# Minibinder variants against a DUF1292 domain-containing protein

The target was a DUF1292 domain-containing protein from Bacillaceae.

Target sequence: MKNHRYLLKDDFQAEDLAEDLKVQLEVNRFDNYTITPVASRNELIVQVPDAAGDLEDTVDQFMVDYHKGKMLE

Starting binder sequence: SLMKVKAITDIFKEELKYEGIDYDGIEDIIMYLLVKLNEMAKGPEGMSKKEQILNKSLMFKLIRLYRIARKKLAAYEKKLNN

Modelled complex:
Amino acid sequence: MKNHRYLLKDDFQAEDLAEDLKVQLEVNRFDNYTITPVASRNELIVQVPDAAGDLEDTVDQFMVDYHKGKMLE
Amino acid sequence: SLMKVKAITDIFKEELKYEGIDYDGIEDIIMYLLVKLNEMAKGPEGMSKKEQILNKSLMFKLIRLYRIARKKLAAYEKKLNN
Repeated sequence: MKNHRYLLKDDFQAEDLAEDLKVQLEVNRFDNYTITPVASRNELIVQVPDAAGDLEDTVDQFMVDYHKGKMLE
Repeated sequence: SLMKVKAITDIFKEELKYEGIDYDGIEDIIMYLLVKLNEMAKGPEGMSKKEQILNKSLMFKLIRLYRIARKKLAAYEKKLNN
């Protein structure tokens, strides 16, 4: 298992982003991952299997695109 | 706000009926649309980059609407049970 840590911009809520990422991964039919929001630091910790390159790419791309796509309240 | 969620689901229910799918639950309807938009966001062969970006933007909007709808529905159901 590998741990990926994503620092969120102040405009985003860690719990909301974790929920949205989970939906994205479920829609892509990925499994065997853990998403942990850390509200005190405004971070997400995503744990993935060591050989899960497509899952890692999807999470990385989601974080980039979600921050760009932006500010929905 | 509950009326907004209902209006959105009524629109999605009509679309799903047109495709021959009859869903009773709001979550099932929204999940079906999320799956469809995710398929379009992958960019079938021949789809332009501009179309792929638009489809991805729609996908993110639906994901956020799904979260909002789930929270409002849960609050409504909690209210009814009390």

All structures and binding outcomes described here were predicted by computation, not measured.

1. Binding was evaluated for V35L, which was predicted to hurt it. Binder Val35, in helix 2, only grazed target Val27. The mutant could not be placed reliably on the target, but the longer leucine may have fitted poorly at this margin. The starting design remained the parent sequence.

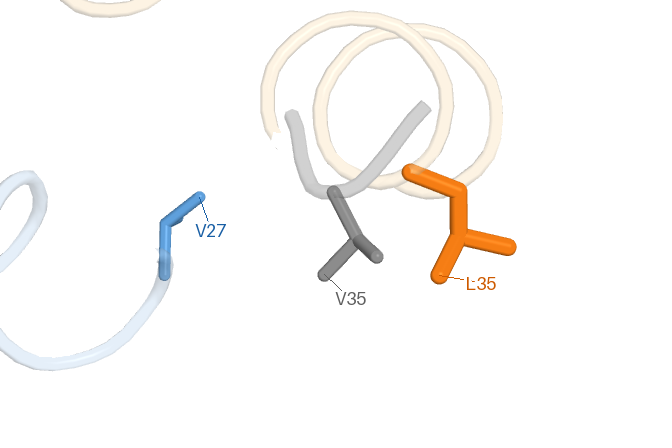
V35L beside target Val27, with the old side chain in gray, the new one in orange and the target in blue. Each close-up shows one of several predicted models, with close polar atoms joined by dashes; some don't hold up in repeat predictions, and the text doesn't count them.

2. There was reason to expect that R64M made binding weaker. Binder Arg64, in helix 3, had made only light contact with target Asp20, Tyr66 and Lys70. Its positive charge may nevertheless have suited this largely acidic surface better than neutral methionine.

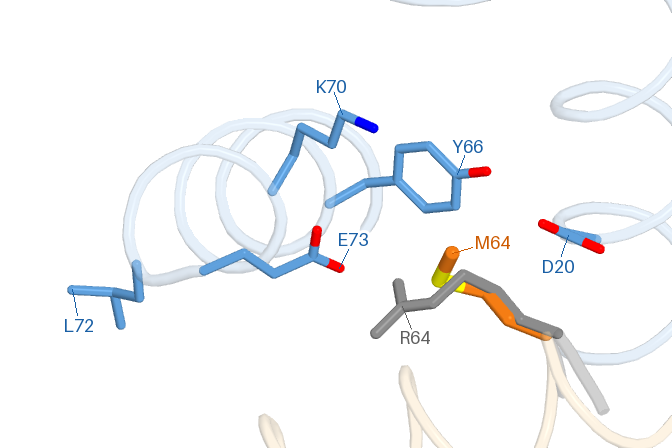
R64M with target Asp20, Tyr66, Lys70, Leu72 and Glu73.

3. Swapping in R67Q was predicted to leave a much weaker binder. From helix 3, Arg67 had rested against target Asp16 and Glu19 and formed salt bridges with Asp16 and Asp20. Glutamine can form hydrogen bonds but is shorter and uncharged, so loss of the ion pairs was a likely cause.

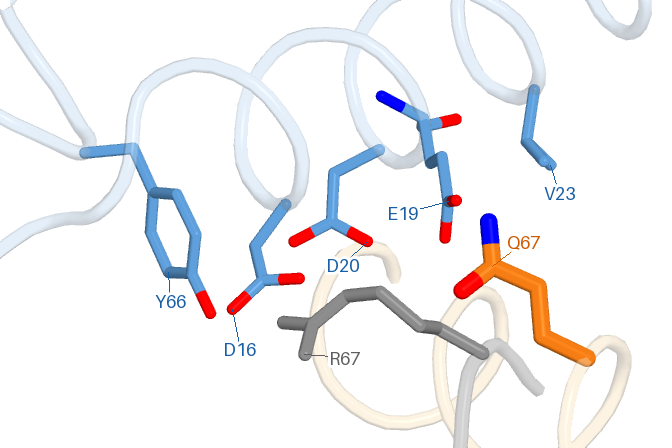
R67Q with target Asp16, Glu19, Asp20, Val23 and Tyr66.

4. Under L34Y, F60L and I63D, computed affinity fell sharply. In the parent sequence, Leu34 of helix 2 met target Val27. In helix 3, Phe60 lay against target Phe62, Asp65 and Tyr66, and Ile63 against target Asp20, Val23 and Gln24. A new carboxylate near Asp20 may have been repelled, although the three effects were not separated.

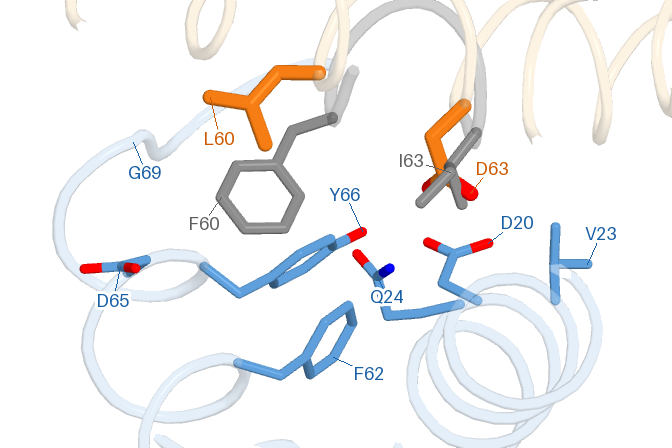
F60L and I63D overlaid on the parent pose, near target Asp20, Val23, Phe62 and Tyr66.

5. K56H was evaluated and hurt predicted binding. Binder Lys56, in helix 3, had lain along target Asp65 and formed a salt bridge with it. Histidine, shorter and mostly neutral, probably could not sustain that pairing.

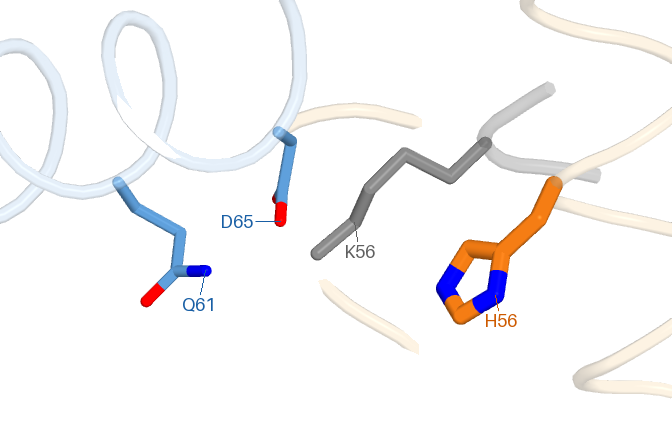
K56H overlaid on the parent pose, with target Gln61 and Asp65.

6. K56H, F60R and I63Y together were expected to make binding much weaker. Beyond the histidine already tested, this design put a charge where binder Phe60 had met target Phe62 and Tyr66, and a bulky ring where Ile63 had met target Val23. The larger loss suggested that at least one of these additions was harmful.

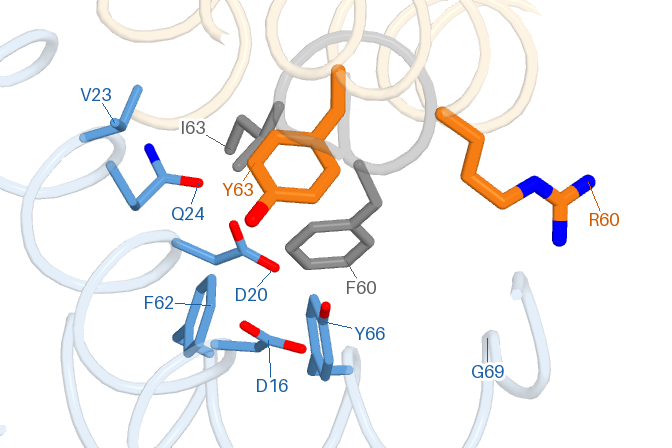
F60R and I63Y overlaid on the parent pose, near target Asp20, Val23, Phe62 and Tyr66.

7. Introducing L34Y alone gave a far weaker predicted binder. Leu34 had made a hydrophobic contact with target Val27, where a larger ring bearing a hydroxyl may not have fitted. This mutation could have accounted for much of the loss in design 4, without showing that the other two were harmless.

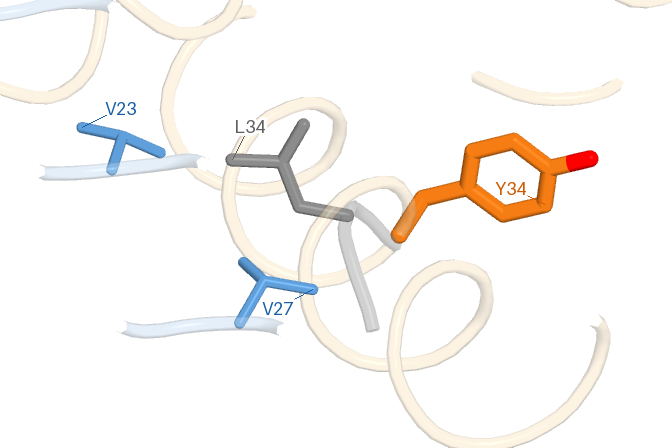
L34Y overlaid on the parent pose, with target Val23 and Val27.

8. With V35H, M59F and R67Y, modelled affinity dropped steeply. Binder Val35 had brushed target Val27, and Met59, in helix 3, had brushed target Gln24 and Val27. Rings at these positions may have caused crowding, but removing the Arg67 salt bridges was also a plausible explanation.

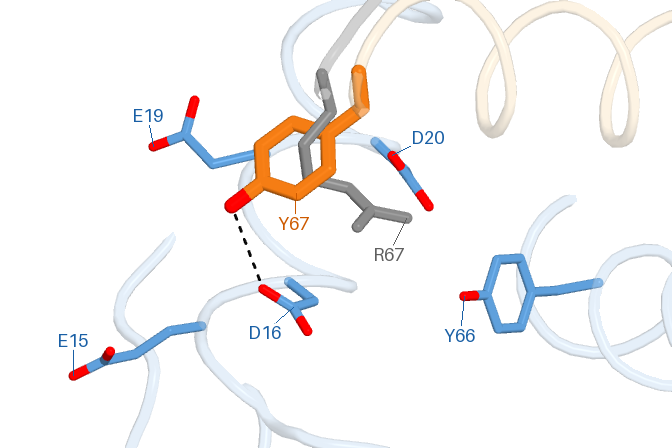
R67Y with target Glu15, Asp16, Glu19, Asp20 and Tyr66.

9. Binding was evaluated for N38L, F60H and Y66M, which were predicted to hurt it greatly. Binder Asn38, in helix 2, had contacted target Val27 and made a hydrogen bond to target Gln24 that a leucine side chain cannot form. Histidine offered a smaller, more polar ring than Phe60, while methionine replaced the binder's own Tyr66, which had rested on target Val23 from helix 3. No single mutation could be blamed.

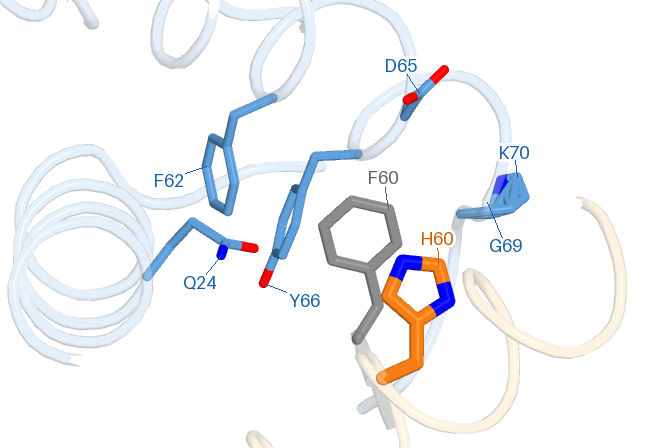
F60H overlaid on the parent pose, near target Gln24, Phe62, Asp65 and Tyr66.

10. There was reason to expect much weaker binding from L34Y, I63H and K71R. L34Y had already been costly alone, and histidine may have disturbed the packing of binder position 63 against target Val23. Lys71, in helix 3, had only skimmed target Asp16 and Glu19, and the effect of its replacement could not be distinguished.

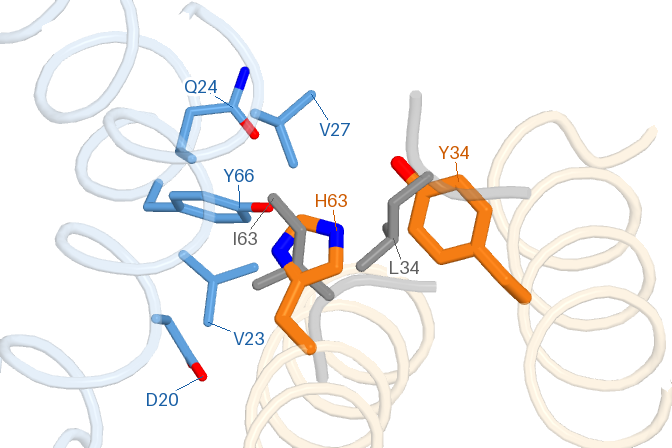
I63H and L34Y with target Asp20, Val23, Gln24, Val27 and Tyr66.

11. Swapping in R67I left a weaker predicted binder. Like glutamine, isoleucine could not form salt bridges with target Asp16 and Asp20. The penalty was smaller than for R67Q, but without a dependable model of either complex the difference went unexplained.

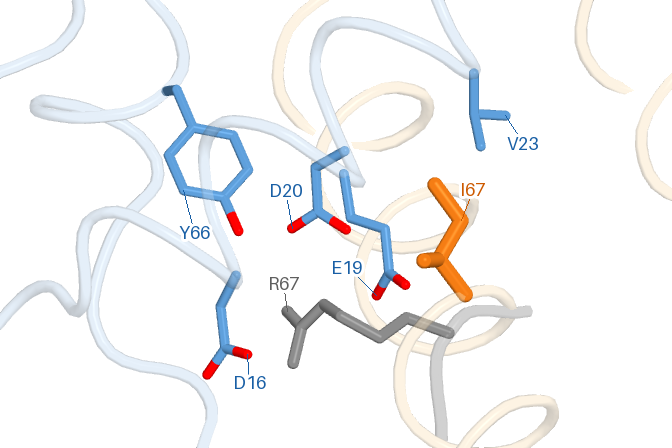
R67I overlaid on the parent pose, near target Asp16, Glu19 and Asp20.

12. Under M59N, Y66F and R67Y, predicted affinity went down markedly. The design made binder position 59 polar near target Val27, removed the hydroxyl from the ring contacting target Val23, and again neutralized position 67. The result was consistent with a need for Arg67, though it did not isolate that residue. The parent sequence was still the starting design.

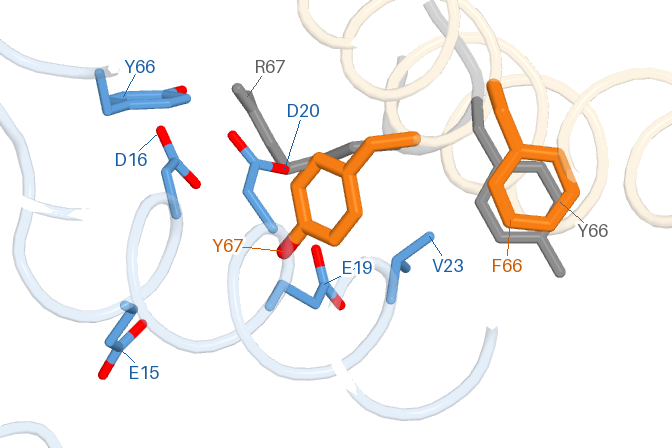
R67Y and Y66F overlaid on the parent pose, near target Asp16, Glu19, Asp20 and Val23.

13. Binding was evaluated for I21V, Y66M and K71R, which were predicted to help it greatly. Where Lys71 had scarcely reached target Asp16 and Glu19, Arg71 formed salt bridges with both, perhaps because its broad guanidinium group could span two carboxylates. Met66 touched target Val23 more lightly than tyrosine had, and binder loop position 21 made no lasting target contact before or after. Elsewhere, binder Ala41 settled against target Val27 and Arg64 paired with target Glu73. The new salt bridges offered the likeliest explanation, but none of the mutations was tested alone. All three were carried into the new parent sequence.

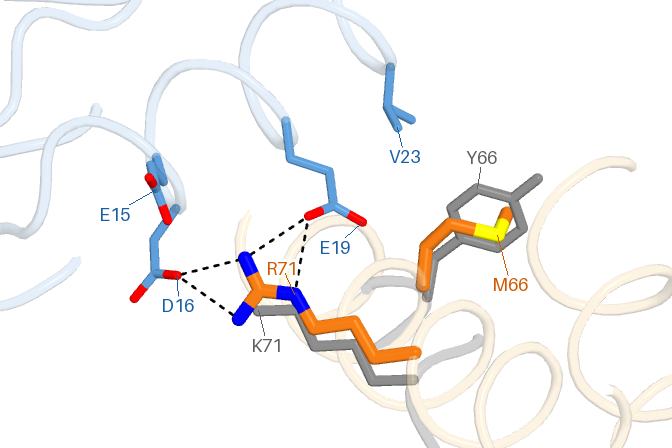
K71R and Y66M with target Glu15, Asp16, Glu19 and Val23.

14. N38S, R64Q and R70L were expected to make binding much weaker than in the new parent sequence. Binder Asn38 had contacted target Val27, and Arg64 had lain against target Tyr66 while pairing with Glu73. Arg70, in helix 3, had lightly touched target Glu19, Val23 and Glu26. Removing two positive charges near acidic residues probably contributed, as may the shortening of position 38.

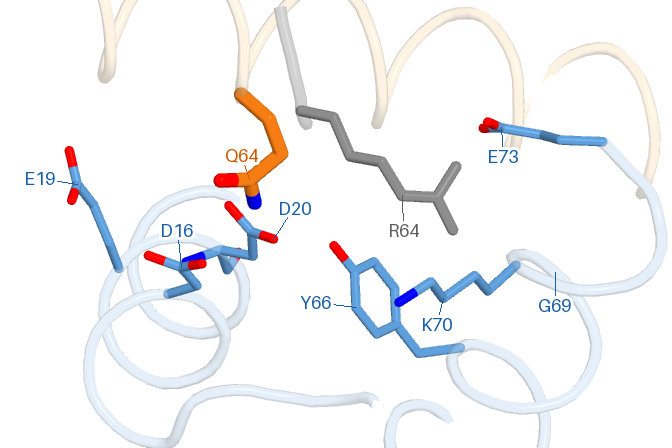
R64Q overlaid on the parent pose, near target Asp20, Tyr66, Lys70 and Glu73.

15. Swapping in A41I, R67E and R71H was predicted to leave a far weaker binder. Arg67 had paired with target Asp16 and Asp20, and Arg71 with target Asp16 and Glu19. Glutamate was probably repelled by this cluster, and histidine offered little charge to compensate. Isoleucine may also have crowded target Val27 where Ala41 of helix 2 had fitted. The parent sequence was retained.

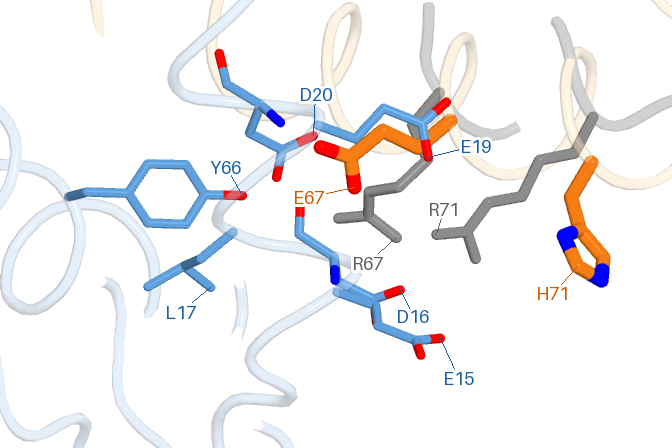
R67E and R71H overlaid on the parent pose, near target Asp16, Glu19 and Asp20.

16. Under L73K, predicted affinity went up. Binder position 73, in helix 3, had no persistent target contact as either leucine or lysine. Elsewhere, Arg70 gained a salt bridge with target Glu26, and Leu34 and Met66 closed onto target Val27 and Val23, respectively. Packing was lost between Ala41 and target Val27, and between Ile63 and target Gln24. The benefit appeared indirect, perhaps arising from added positive charge or a small shift of the helix. The mutation was kept.

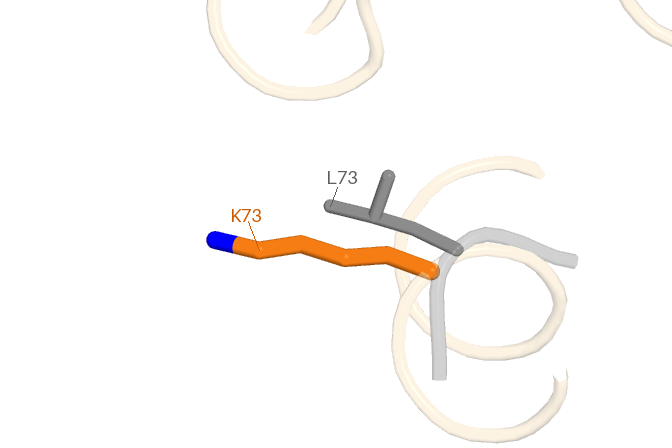
L73K, with no target residue near enough to be drawn.

Design 16, carrying I21V, Y66M, K71R and L73K, ranked highest overall. Its interface was modelled with confidence, and its predicted binding was far better than that of the starting design.

Final binder sequence: SLMKVKAITDIFKEELKYEGVDYDGIEDIIMYLLVKLNEMAKGPEGMSKKEQILNKSLMFKLIRLMRIARRKKAAYEKKLNN

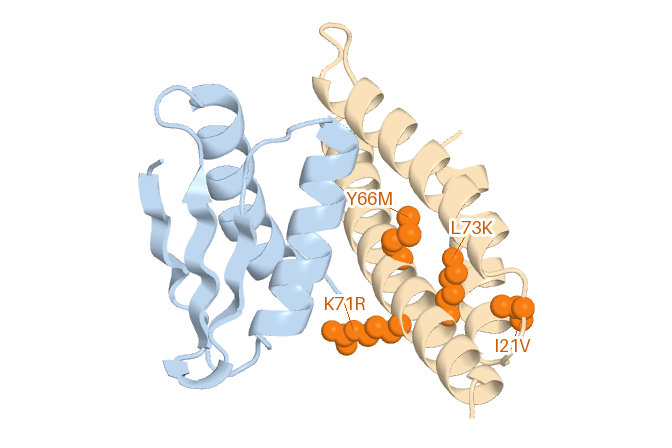
The whole final complex, with the target in pale blue, the binder in pale orange and side chains that differ from the start as orange spheres.

Overall, the predictions favored long, positively charged side chains along binder helix 3, facing the target's acidic residues. Arg67 paired with target Asp16 and Asp20, Arg71 with Asp16 and Glu19, Arg70 with Glu26, and Lys56 with Asp65. Single mutations supported Arg67, Lys56 and Arg64 most directly, along with Lys73 outside the contact surface.

The favored designs also covered the target's nonpolar residues. Binder Met31, Leu34 and Asn38 surrounded target Val27, Ile63 and Met66 covered target Val23, and the Phe60 ring met target Phe62 and Tyr66. The predictions argued against neutral replacements at binder positions 56, 64 and 67, and against larger side chains at 34 and 35. Replacing Phe60 or Ile63, or turning acidic side chains toward the target's acidic cluster, was also disfavored, although only in designs that carried other mutations.